A nanobody against an ASCH domain, mutation by mutation

The surface this nanobody covers is a patchwork of helices and loops on an ASCH domain-containing protein from Cyclobacteriaceae. It offers acidic side chains, exposed backbone that can form hydrogen bonds, and a hydrophobic patch built around a methionine and a phenylalanine. All structures and effects described here are predictions from a structural model, plausible but untested.

Target sequence: MLLGFKKQFTGPILDGTKIFTIREKRKIEPKIGEKLHMYSGLRTKHTELISKEHTLTGIQTVNMLVSKSINRLKVVIYVDDSCLTETQLKMFIQSDGFENIEEFSDFWLEGIFYNKYGYRSIVKNNFVMYHWTGFRF

Starting nanobody: QVQLQESGGGLVQPGGSLRLSCAASGDISIFKRTGWYRQSPGKQRELVATIFQSGGTLHVYSVKGRFTISRENAKNAWYLQMNSLKPEDTGVYYCHAYKNRKDSSWGQGTQVTVSS

This is the structural model for those sequences.
């Protein structure tokens, strides 16, 4: 299974702090035990190998809402149809290789403009976590 | 960069218990997460358990209910209580401390062997 990452995730993948990735669900899902070939800059002239040493250990469903305005930031994540608690959300964000909720939100809101009500927001349905450790929510 | 020292590994029979300790050379209250990883022969280092600065804990499925991670900021230490040990728990156990992308540390490892 070929996976592309932004360069900021190279360190977290290599040091074991990033332990899953969030992707749109495929029509044909990968099999448990399939090797993960991880690259930064995938399909560019600056493609760099991160790791080929991990295997797919599990898949969980993800639904999420990210909404940001001047005065507030709202992140709601469901994993296997269960809403993450505040503590679980912090664990999710850090285990996905982000330093904090602001960084996570800016990543997902990239290219999303403010609407007429002063919000930038996205809803992601039909997404999954691809795991390469034994951890599950 | 903080230095980490594991202790408490050893040889134990199946069904036995061990308690691993990680002692840090500095203040651990600033670390976003502190954890335990293990490496079995011929395999990659894998996550076992993590405890976050917020107090939340993360245990991998294969150890949930048998292993318990805990953390004592006042002692600059965190622990892994390992109960009901199995042969497949055999490996080198490493402690890990994470502050941010530029500041994380590994211990040198302690051997755990579960064999009759």
């Amino acid at each position: 299974m070929l996976l592309g990452f932004k360069k900021q995730f190279t360190g977290p993948i290599l040091d074991g702090t990033k332990i899953f990735t969030i992707r749109e669900k495929r029509k044909i899902e990968p099999k448990i035990g399939e090797k993960l070939h991880m690259y930064s800059g995938l399909r560019t002239k600056h493609t760099e190998l991160i790791s080929k040493e991990h295997t797919l250990t599990g898949i969980q469903t993800v639904n999420m809402l990210v909404s940001k305005s001047i005065n507030r930031l709202k992140v709601v994540i469901y994993v296997d149809d269960s809403c993450l608690t505040e503590t679980q959300l912090k664990m999710f964000i850090q285990s996905d290789g982000f330093e904090n909720i602001e960084e996570f939100s800016d990543f997902w809101l990239e290219g999303i403009f403010y609407n007429k009500y002063g919000y930038r927001s996205i809803v992601k349905n039909n997404f999954v976590m691809y795991h390469w450790t034994g951890f599950r929510f | 960069q903080v230095q980490l020292q594991e202790s408490g590994g050893g040889l134990v029979q199946p069904g036995g218990s061990l308690r691993l300790s990680c002692a840090a050379s500095g203040d651990i209250s600033i670390f976003k997460r502190t954890g335990w990883y293990r490496q079995s022969p011929g395999k990659q280092r894998e996550l076992v358990a993590t405890i976050f600065q917020s107090g939340g804990t993360l245990h991998v499925y294969s150890v949930k209910g048998r292993f318990t991670i805990s953390r004592e900021n006042a002692k600059n230490a965190w622990y892994l209580q390992m109960n009901s040990l199995k042969p497949e728990d055999t490996g080198v156990y490493y402690c890990h401390a994470y502050k941010n992308r530029k500041d994380s540390s590994w211990g040198q490892g302690t051997q755990v062997t579960v064999s009759s």

Residues are numbered sequentially along each chain, without an antibody numbering scheme. At the start, all three of the nanobody's binding loops reach the target. In CDR1, Lys32 forms a salt bridge with target Glu99, and Arg33 lies against target Thr17 and Gln94. In CDR2, Phe52 and Leu58 cover the hydrophobic patch. In CDR3, Tyr98 hydrogen-bonds to target Glu99, while Arg101 pairs with target Glu99 and Glu103. The framework joins in too, with Tyr37 and Tyr61 bonding to the target's backbone. Every mutation below is in the nanobody.

Trial 1 is Lys102Asp, which relative to the starting design is predicted to disfavor complex formation. Lys102 has no lasting contact with the target, yet the variant cannot be placed with confidence, so lost contacts do not explain the result. One possibility is that a negative charge beside Arg101 suits the target's acidic surface poorly. The starting design stays.

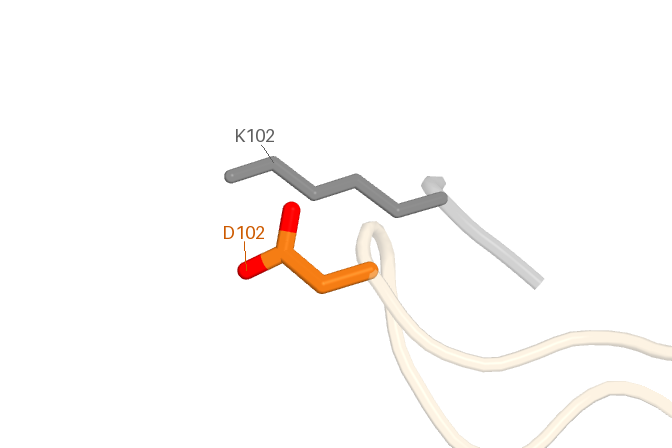
Lys102Asp, with the old side chain gray and the new one orange; target residues, blue in these close-ups, are too distant to appear here. Each close-up shows one of several predicted models, with close polar atoms joined by dashes; only those that persist from model to model count as bonds in the text.

Trial 2, Thr34Val+Gln53Glu, comes out favorable for predicted binding. Binder position 34 makes no steady target contact as either threonine or valine. Position 53, in CDR2, goes from no steady contact to a light touch on target Gln94. That is too little to explain the gain, and neither mutation can be credited alone. Both are carried forward in the best design so far.

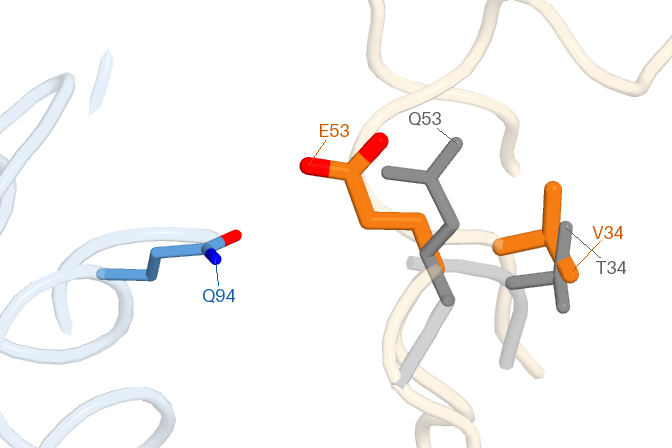
Thr34Val+Gln53Glu, shown with target Gln94.

In trial 3, the Leu58Val+Ser104Arg variant, the modelled interaction is greatly weakened. Leu58 had rested against target Met91 and Phe135, while Ser104 only grazed target Asp15, and the variant has no reliable binding position. Valine may be too short to reach the hydrophobic patch, or arginine too bulky for position 104. Neither is kept.

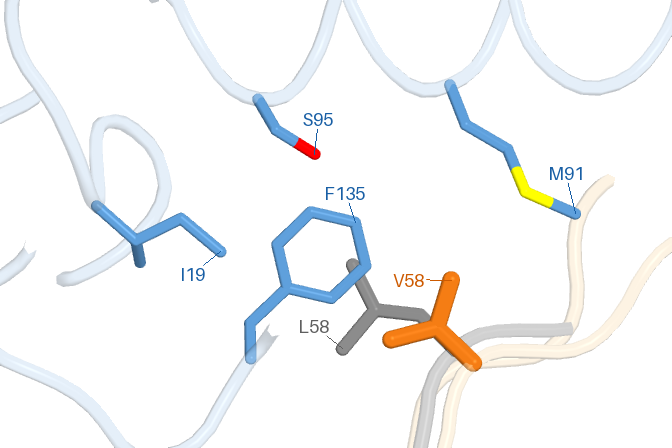
Leu58Val, with target Ile19, Met91, Ser95 and Phe135.

Trial 4, Glu53Leu+Ser104Tyr, is predicted to be strongly unfavorable for binding. Binder Glu53 and Ser104 only brushed target Gln94 and Asp15, respectively, but without them the model settles on no clear complex. Such faint contacts say little about why, though swapping polar residues for more hydrophobic ones may not suit this polar rim. The pair is dropped.

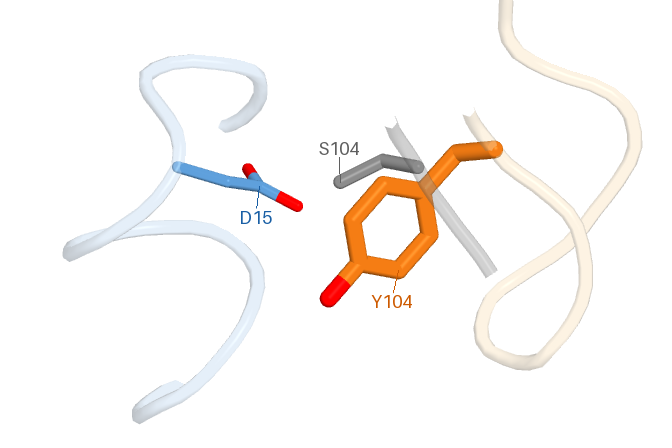
Ser104Tyr, with target Asp15.

Trial 5 is Arg101Lys, which relative to the best design so far is predicted to strongly disfavor complex formation. Arg101 forms salt bridges with target Glu99 and Glu103, hydrogen-bonds to the backbone of target Gln8 and Gly97, and bonds to Glu99 through its own backbone. With lysine, no dependable arrangement remains. Since the charge is unchanged, the likely difference is arginine's flat guanidinium group, which donates hydrogen bonds across a wider span than lysine's amine can. Arg101 stays.

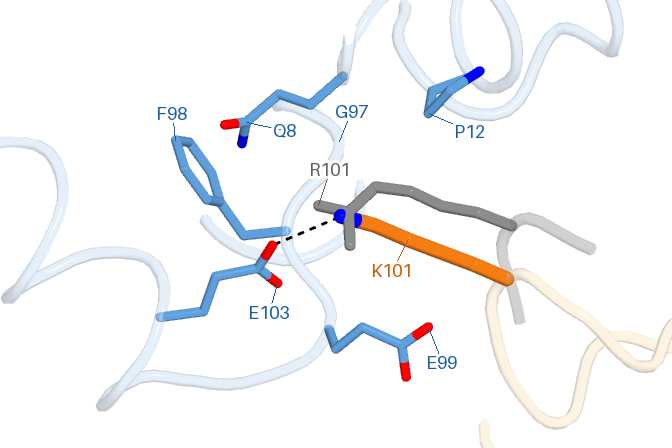
Arg101Lys, with target Gln8, Pro12, Gly97, Glu99 and Glu103.

For trial 6, Arg33Lys+Tyr98Phe, the computed effect on binding is very unfavorable. Arg33 had hydrogen-bonded to target Thr17 and the backbone of target Gln94, and Tyr98 had leaned on Thr17 while bonding to target Glu99. The variant's placement is uncertain. Both swaps look conservative, but each removes hydrogen-bonding capacity, and this trial cannot tell their effects apart. Both are discarded.

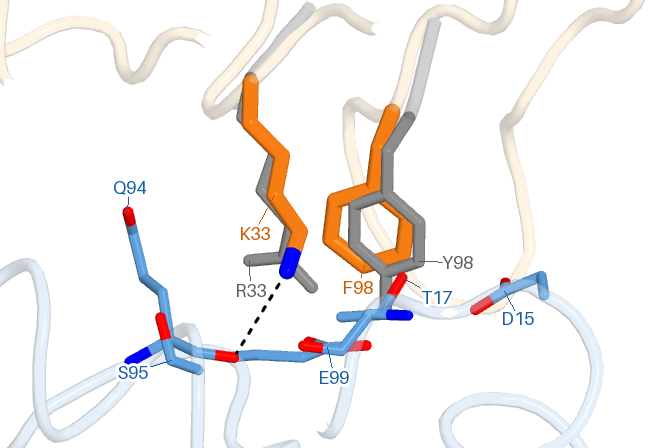
Arg33Lys+Tyr98Phe, with target Asp15, Thr17, Gln94 and Glu99.

In trial 7, Lys32Asn+Ser104His, the predicted interaction is much weaker. Lys32 had held target Glu99 by both side chain and backbone, and Ser104 lay at the edge of target Asp15. No convincing complex forms afterward. Asparagine is short and neutral, so losing the salt bridge is a plausible cause, although this is also another larger residue at position 104. The best design so far is unchanged.

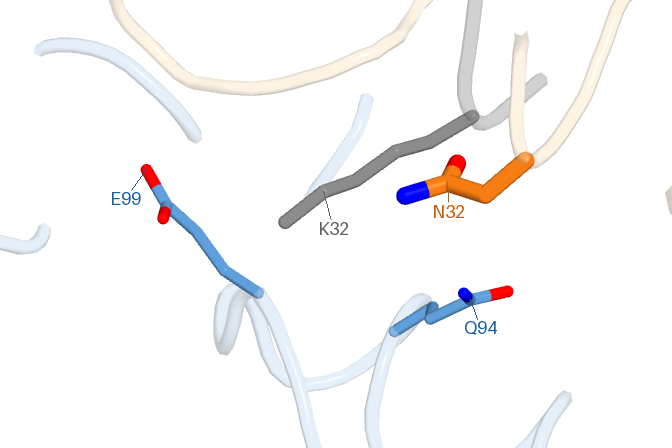
Lys32Asn, with target Gln94 and Glu99.

Trial 8, Tyr98Arg+Arg101Thr, is expected to be highly unfavorable for binding. Both original residues engaged target Glu99, and the model cannot seat the variant reliably. Threonine lacks the reach and charge of Arg101, and since even lysine fails there, that loss could account for the whole result. We learn little about arginine at 98, and neither mutation is kept.

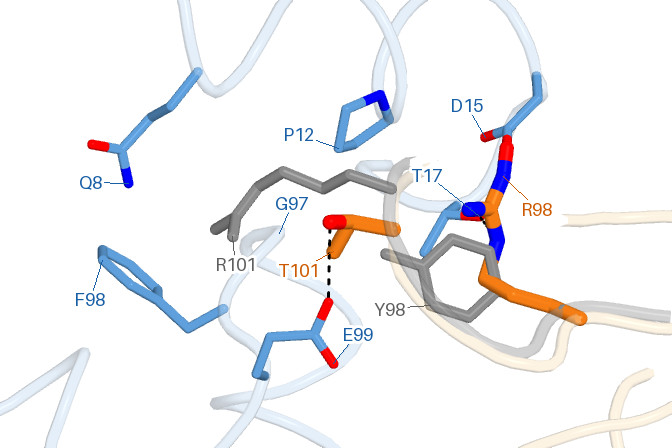
Tyr98Arg+Arg101Thr, with target Gln8, Asp15, Thr17, Gly97 and Glu99.

Trial 9, Phe52Leu+Thr57Ser, seems in the model to disfavor complex formation by a wide margin. Phe52 had pressed against target Met91 and Gln94, whereas Thr57 only skimmed Met91. The variant has no well-defined position on the target. Aromatic rings pair well with methionine, which makes the lost ring the likelier culprit, though it is not tested alone. Both original residues remain.

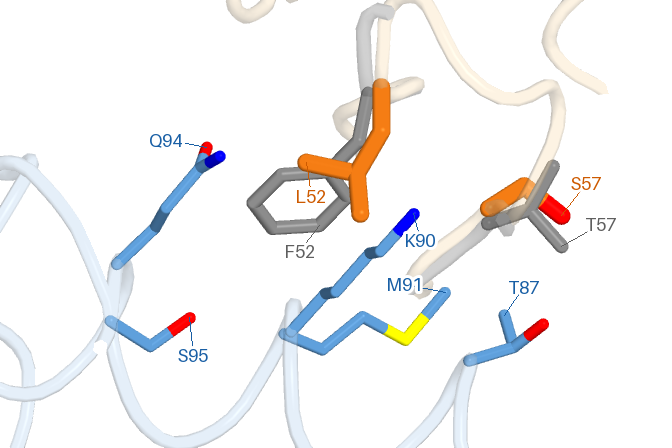
Phe52Leu+Thr57Ser, with target Thr87, Lys90, Met91 and Gln94.

Trial 10, Tyr98Leu, comes out very favorable for predicted binding. Leucine keeps the packing against target Thr17 but gives up the hydrogen bond to target Glu99, and binder Arg101 loses its bond to the backbone of target Gln8. The contacts alone therefore do not explain the large gain. Perhaps a smaller, more flexible side chain fits beside Thr17 better than a rigid ring does. Leu98 joins Val34 and Glu53 in the best design so far.

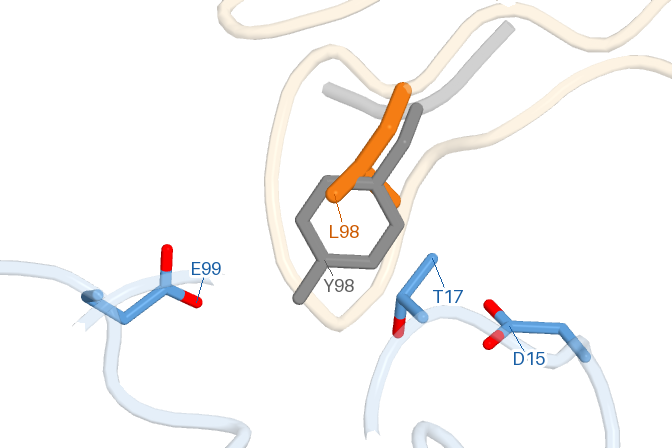
Tyr98Leu, with target Asp15, Thr17 and Glu99.

In trial 11, the Arg33Tyr+Gly56His variant, the computed interaction is sharply weakened. Arg33 had bridged the backbones of target Thr17 and Gln94, and Gly56 sat just within reach of target Thr87 and Met91. No trustworthy placement survives. Tyrosine is unlikely to reproduce that bridge, and histidine may crowd a spot where there was no side chain. The pair is set aside.

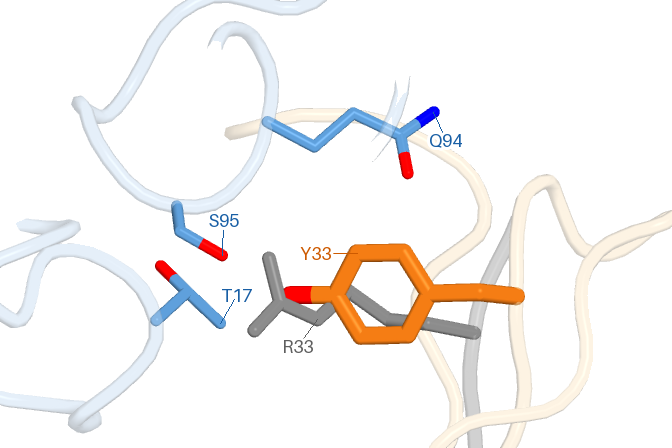
Arg33Tyr, with target Thr17, Gln94 and Ser95.

Trial 12, Leu98Lys+Asp103Asn, is predicted to be favorable for binding. Lys98 still lies against target Thr17, and adds a hydrogen bond to it and a salt bridge with target Asp15. Binder Arg101 also regains its bond to the backbone of target Gln8. Lysine plausibly serves twice over, packing with its hydrocarbon stem and pairing with its charged tip. Binder position 103 has no steady contact before or after, but removing its negative charge could also help. Both mutations enter the best design so far.

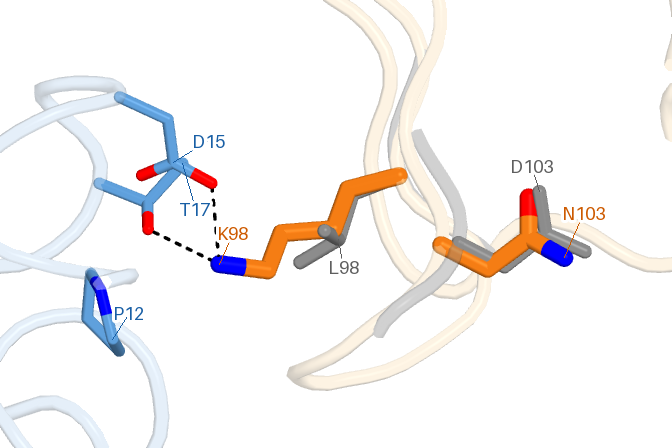
Leu98Lys+Asp103Asn, with target Pro12, Asp15 and Thr17.

Trial 13 is Lys32His+Leu58Lys, which against that design is predicted to strongly disfavor complex formation. At this stage Lys32 bonds to the backbone of target Glu99, and Leu58 rests on target Phe135. The variant finds no secure position. Histidine may fall short of that backbone, while lysine at 58 would bring a charge onto the hydrophobic patch. Neither is carried forward.

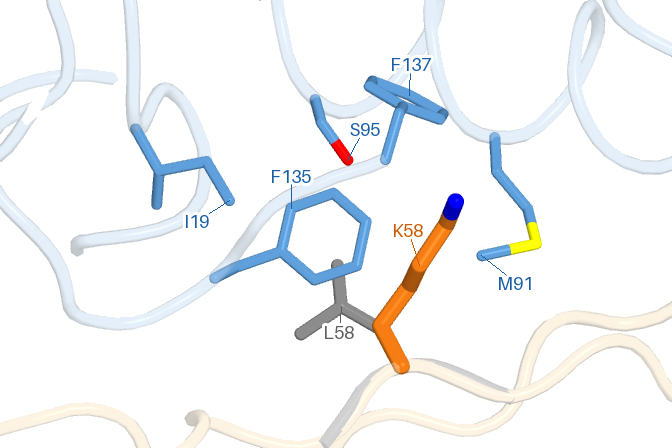
Leu58Lys, with the variant laid onto the earlier design's pose beside target Ile19, Met91, Phe135 and Phe137.

For trial 14, Phe52Leu+Arg101Gln, the modelled effect on binding is very unfavorable. The mutations remove the ring that meets target Met91 and Gln94, along with the arginine that pairs with target Glu99 and Glu103 and now also lies against target Pro12. The complex becomes ill-defined. Glutamine can donate hydrogen bonds but cannot form salt bridges, and either change might be enough. Both are dropped.

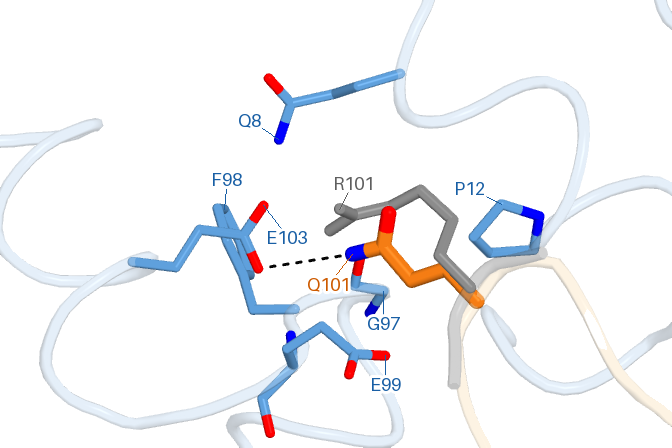
Arg101Gln, with target Gln8, Pro12, Gly97, Glu99 and Glu103.

In trial 15, Phe52Leu+Arg101Trp, the predicted interaction is again far weaker. The same contacts are at stake, and no reliable arrangement replaces them. Tryptophan offers a flat surface for packing but no charge for the target's glutamates. Because Phe52Leu comes along, the blame cannot be divided. The best design so far stands.

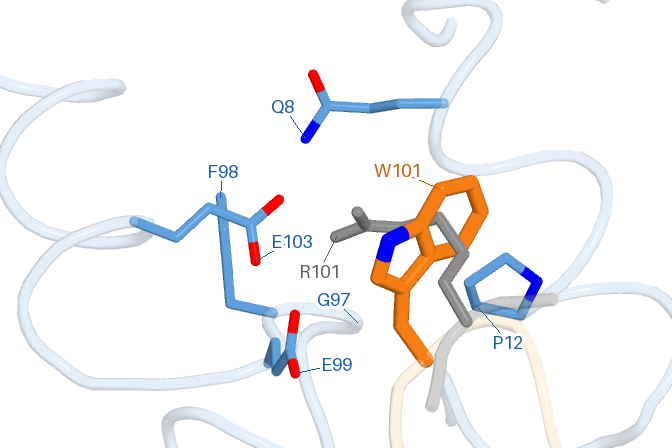
Arg101Trp, with target Gln8, Pro12, Gly97, Glu99 and Glu103.

Trial 16, His96Arg, is computed to be strongly unfavorable for binding. His96, at the base of CDR3, makes only glancing contact with target Asp15 and Thr17, yet the arginine variant cannot be confidently positioned. A positive charge near Asp15 might look attractive, but binder Lys98 already pairs with it, and there may be no room for another long side chain. His96 stays.

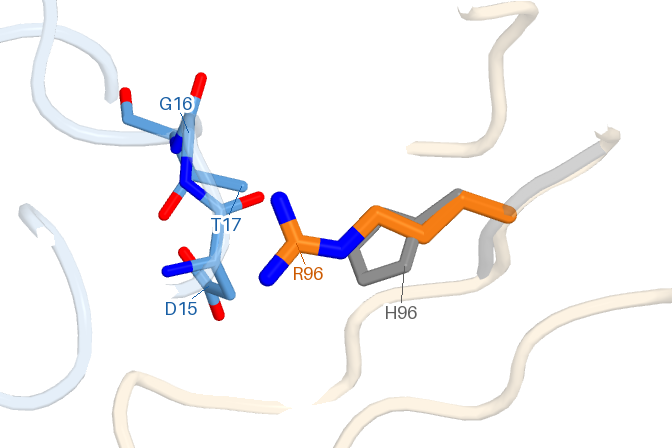
His96Arg, with the variant laid onto the earlier design's pose beside target Asp15, Gly16 and Thr17.

Trial 17, Thr57Arg+His59Arg, seems to leave predicted complex formation about unaffected. Before and after, binder position 57 only brushes target Met91, and position 59 only brushes target Phe135. These side chains probably point mostly toward solvent, where arginine is tolerated but adds nothing. The mutations are not adopted.

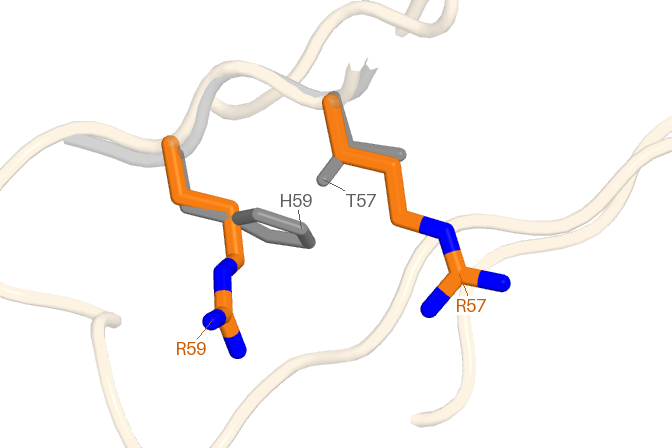
Thr57Arg+His59Arg, with no target residue near enough to be drawn.

The best design overall comes from trial 12 and carries Thr34Val+Gln53Glu+Tyr98Lys+Asp103Asn relative to the start. It is predicted to bind far better than the starting nanobody, and its interface is modelled with confidence.

Final nanobody: QVQLQESGGGLVQPGGSLRLSCAASGDISIFKRVGWYRQSPGKQRELVATIFESGGTLHVYSVKGRFTISRENAKNAWYLQMNSLKPEDTGVYYCHAKKNRKNSSWGQGTQVTVSS

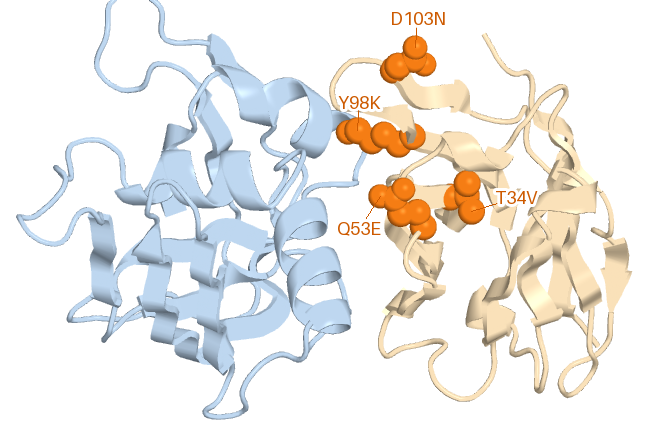
The whole final complex, with the target pale blue, the nanobody pale orange and the side chains that differ from the start as orange spheres.

The predictions favor a binder that meets this target's acids and exposed backbone with precisely placed basic side chains. The clearest case is Arg101, which ties target Glu99 and Glu103 to the backbone of target Gln8 and Gly97, and which even lysine does not replace. At binder position 98, leucine does much better than tyrosine against target Thr17, and lysine, tested together with Asn103, does better still while reaching target Asp15. Binder Lys32 and Arg33 supply further backbone hydrogen bonds, and the aromatic Phe52 and aliphatic Leu58 cover target Met91 and Phe135. These four look worth keeping, though each is changed only alongside another mutation. The framework contacts, including those of Tyr37 and Tyr61, go untested.

The predictions argue against shortening or neutralizing those basic anchors, shrinking or charging the hydrophobic pair, or placing an acid at binder position 102. Extra positive charge is no general remedy, since arginine is neutral at binder positions 57 and 59 together and costly at 96. Nor does a light contact mean a position is free to change: the model favors keeping His96, and every variant that enlarges Ser104 fares badly, albeit always with a second mutation.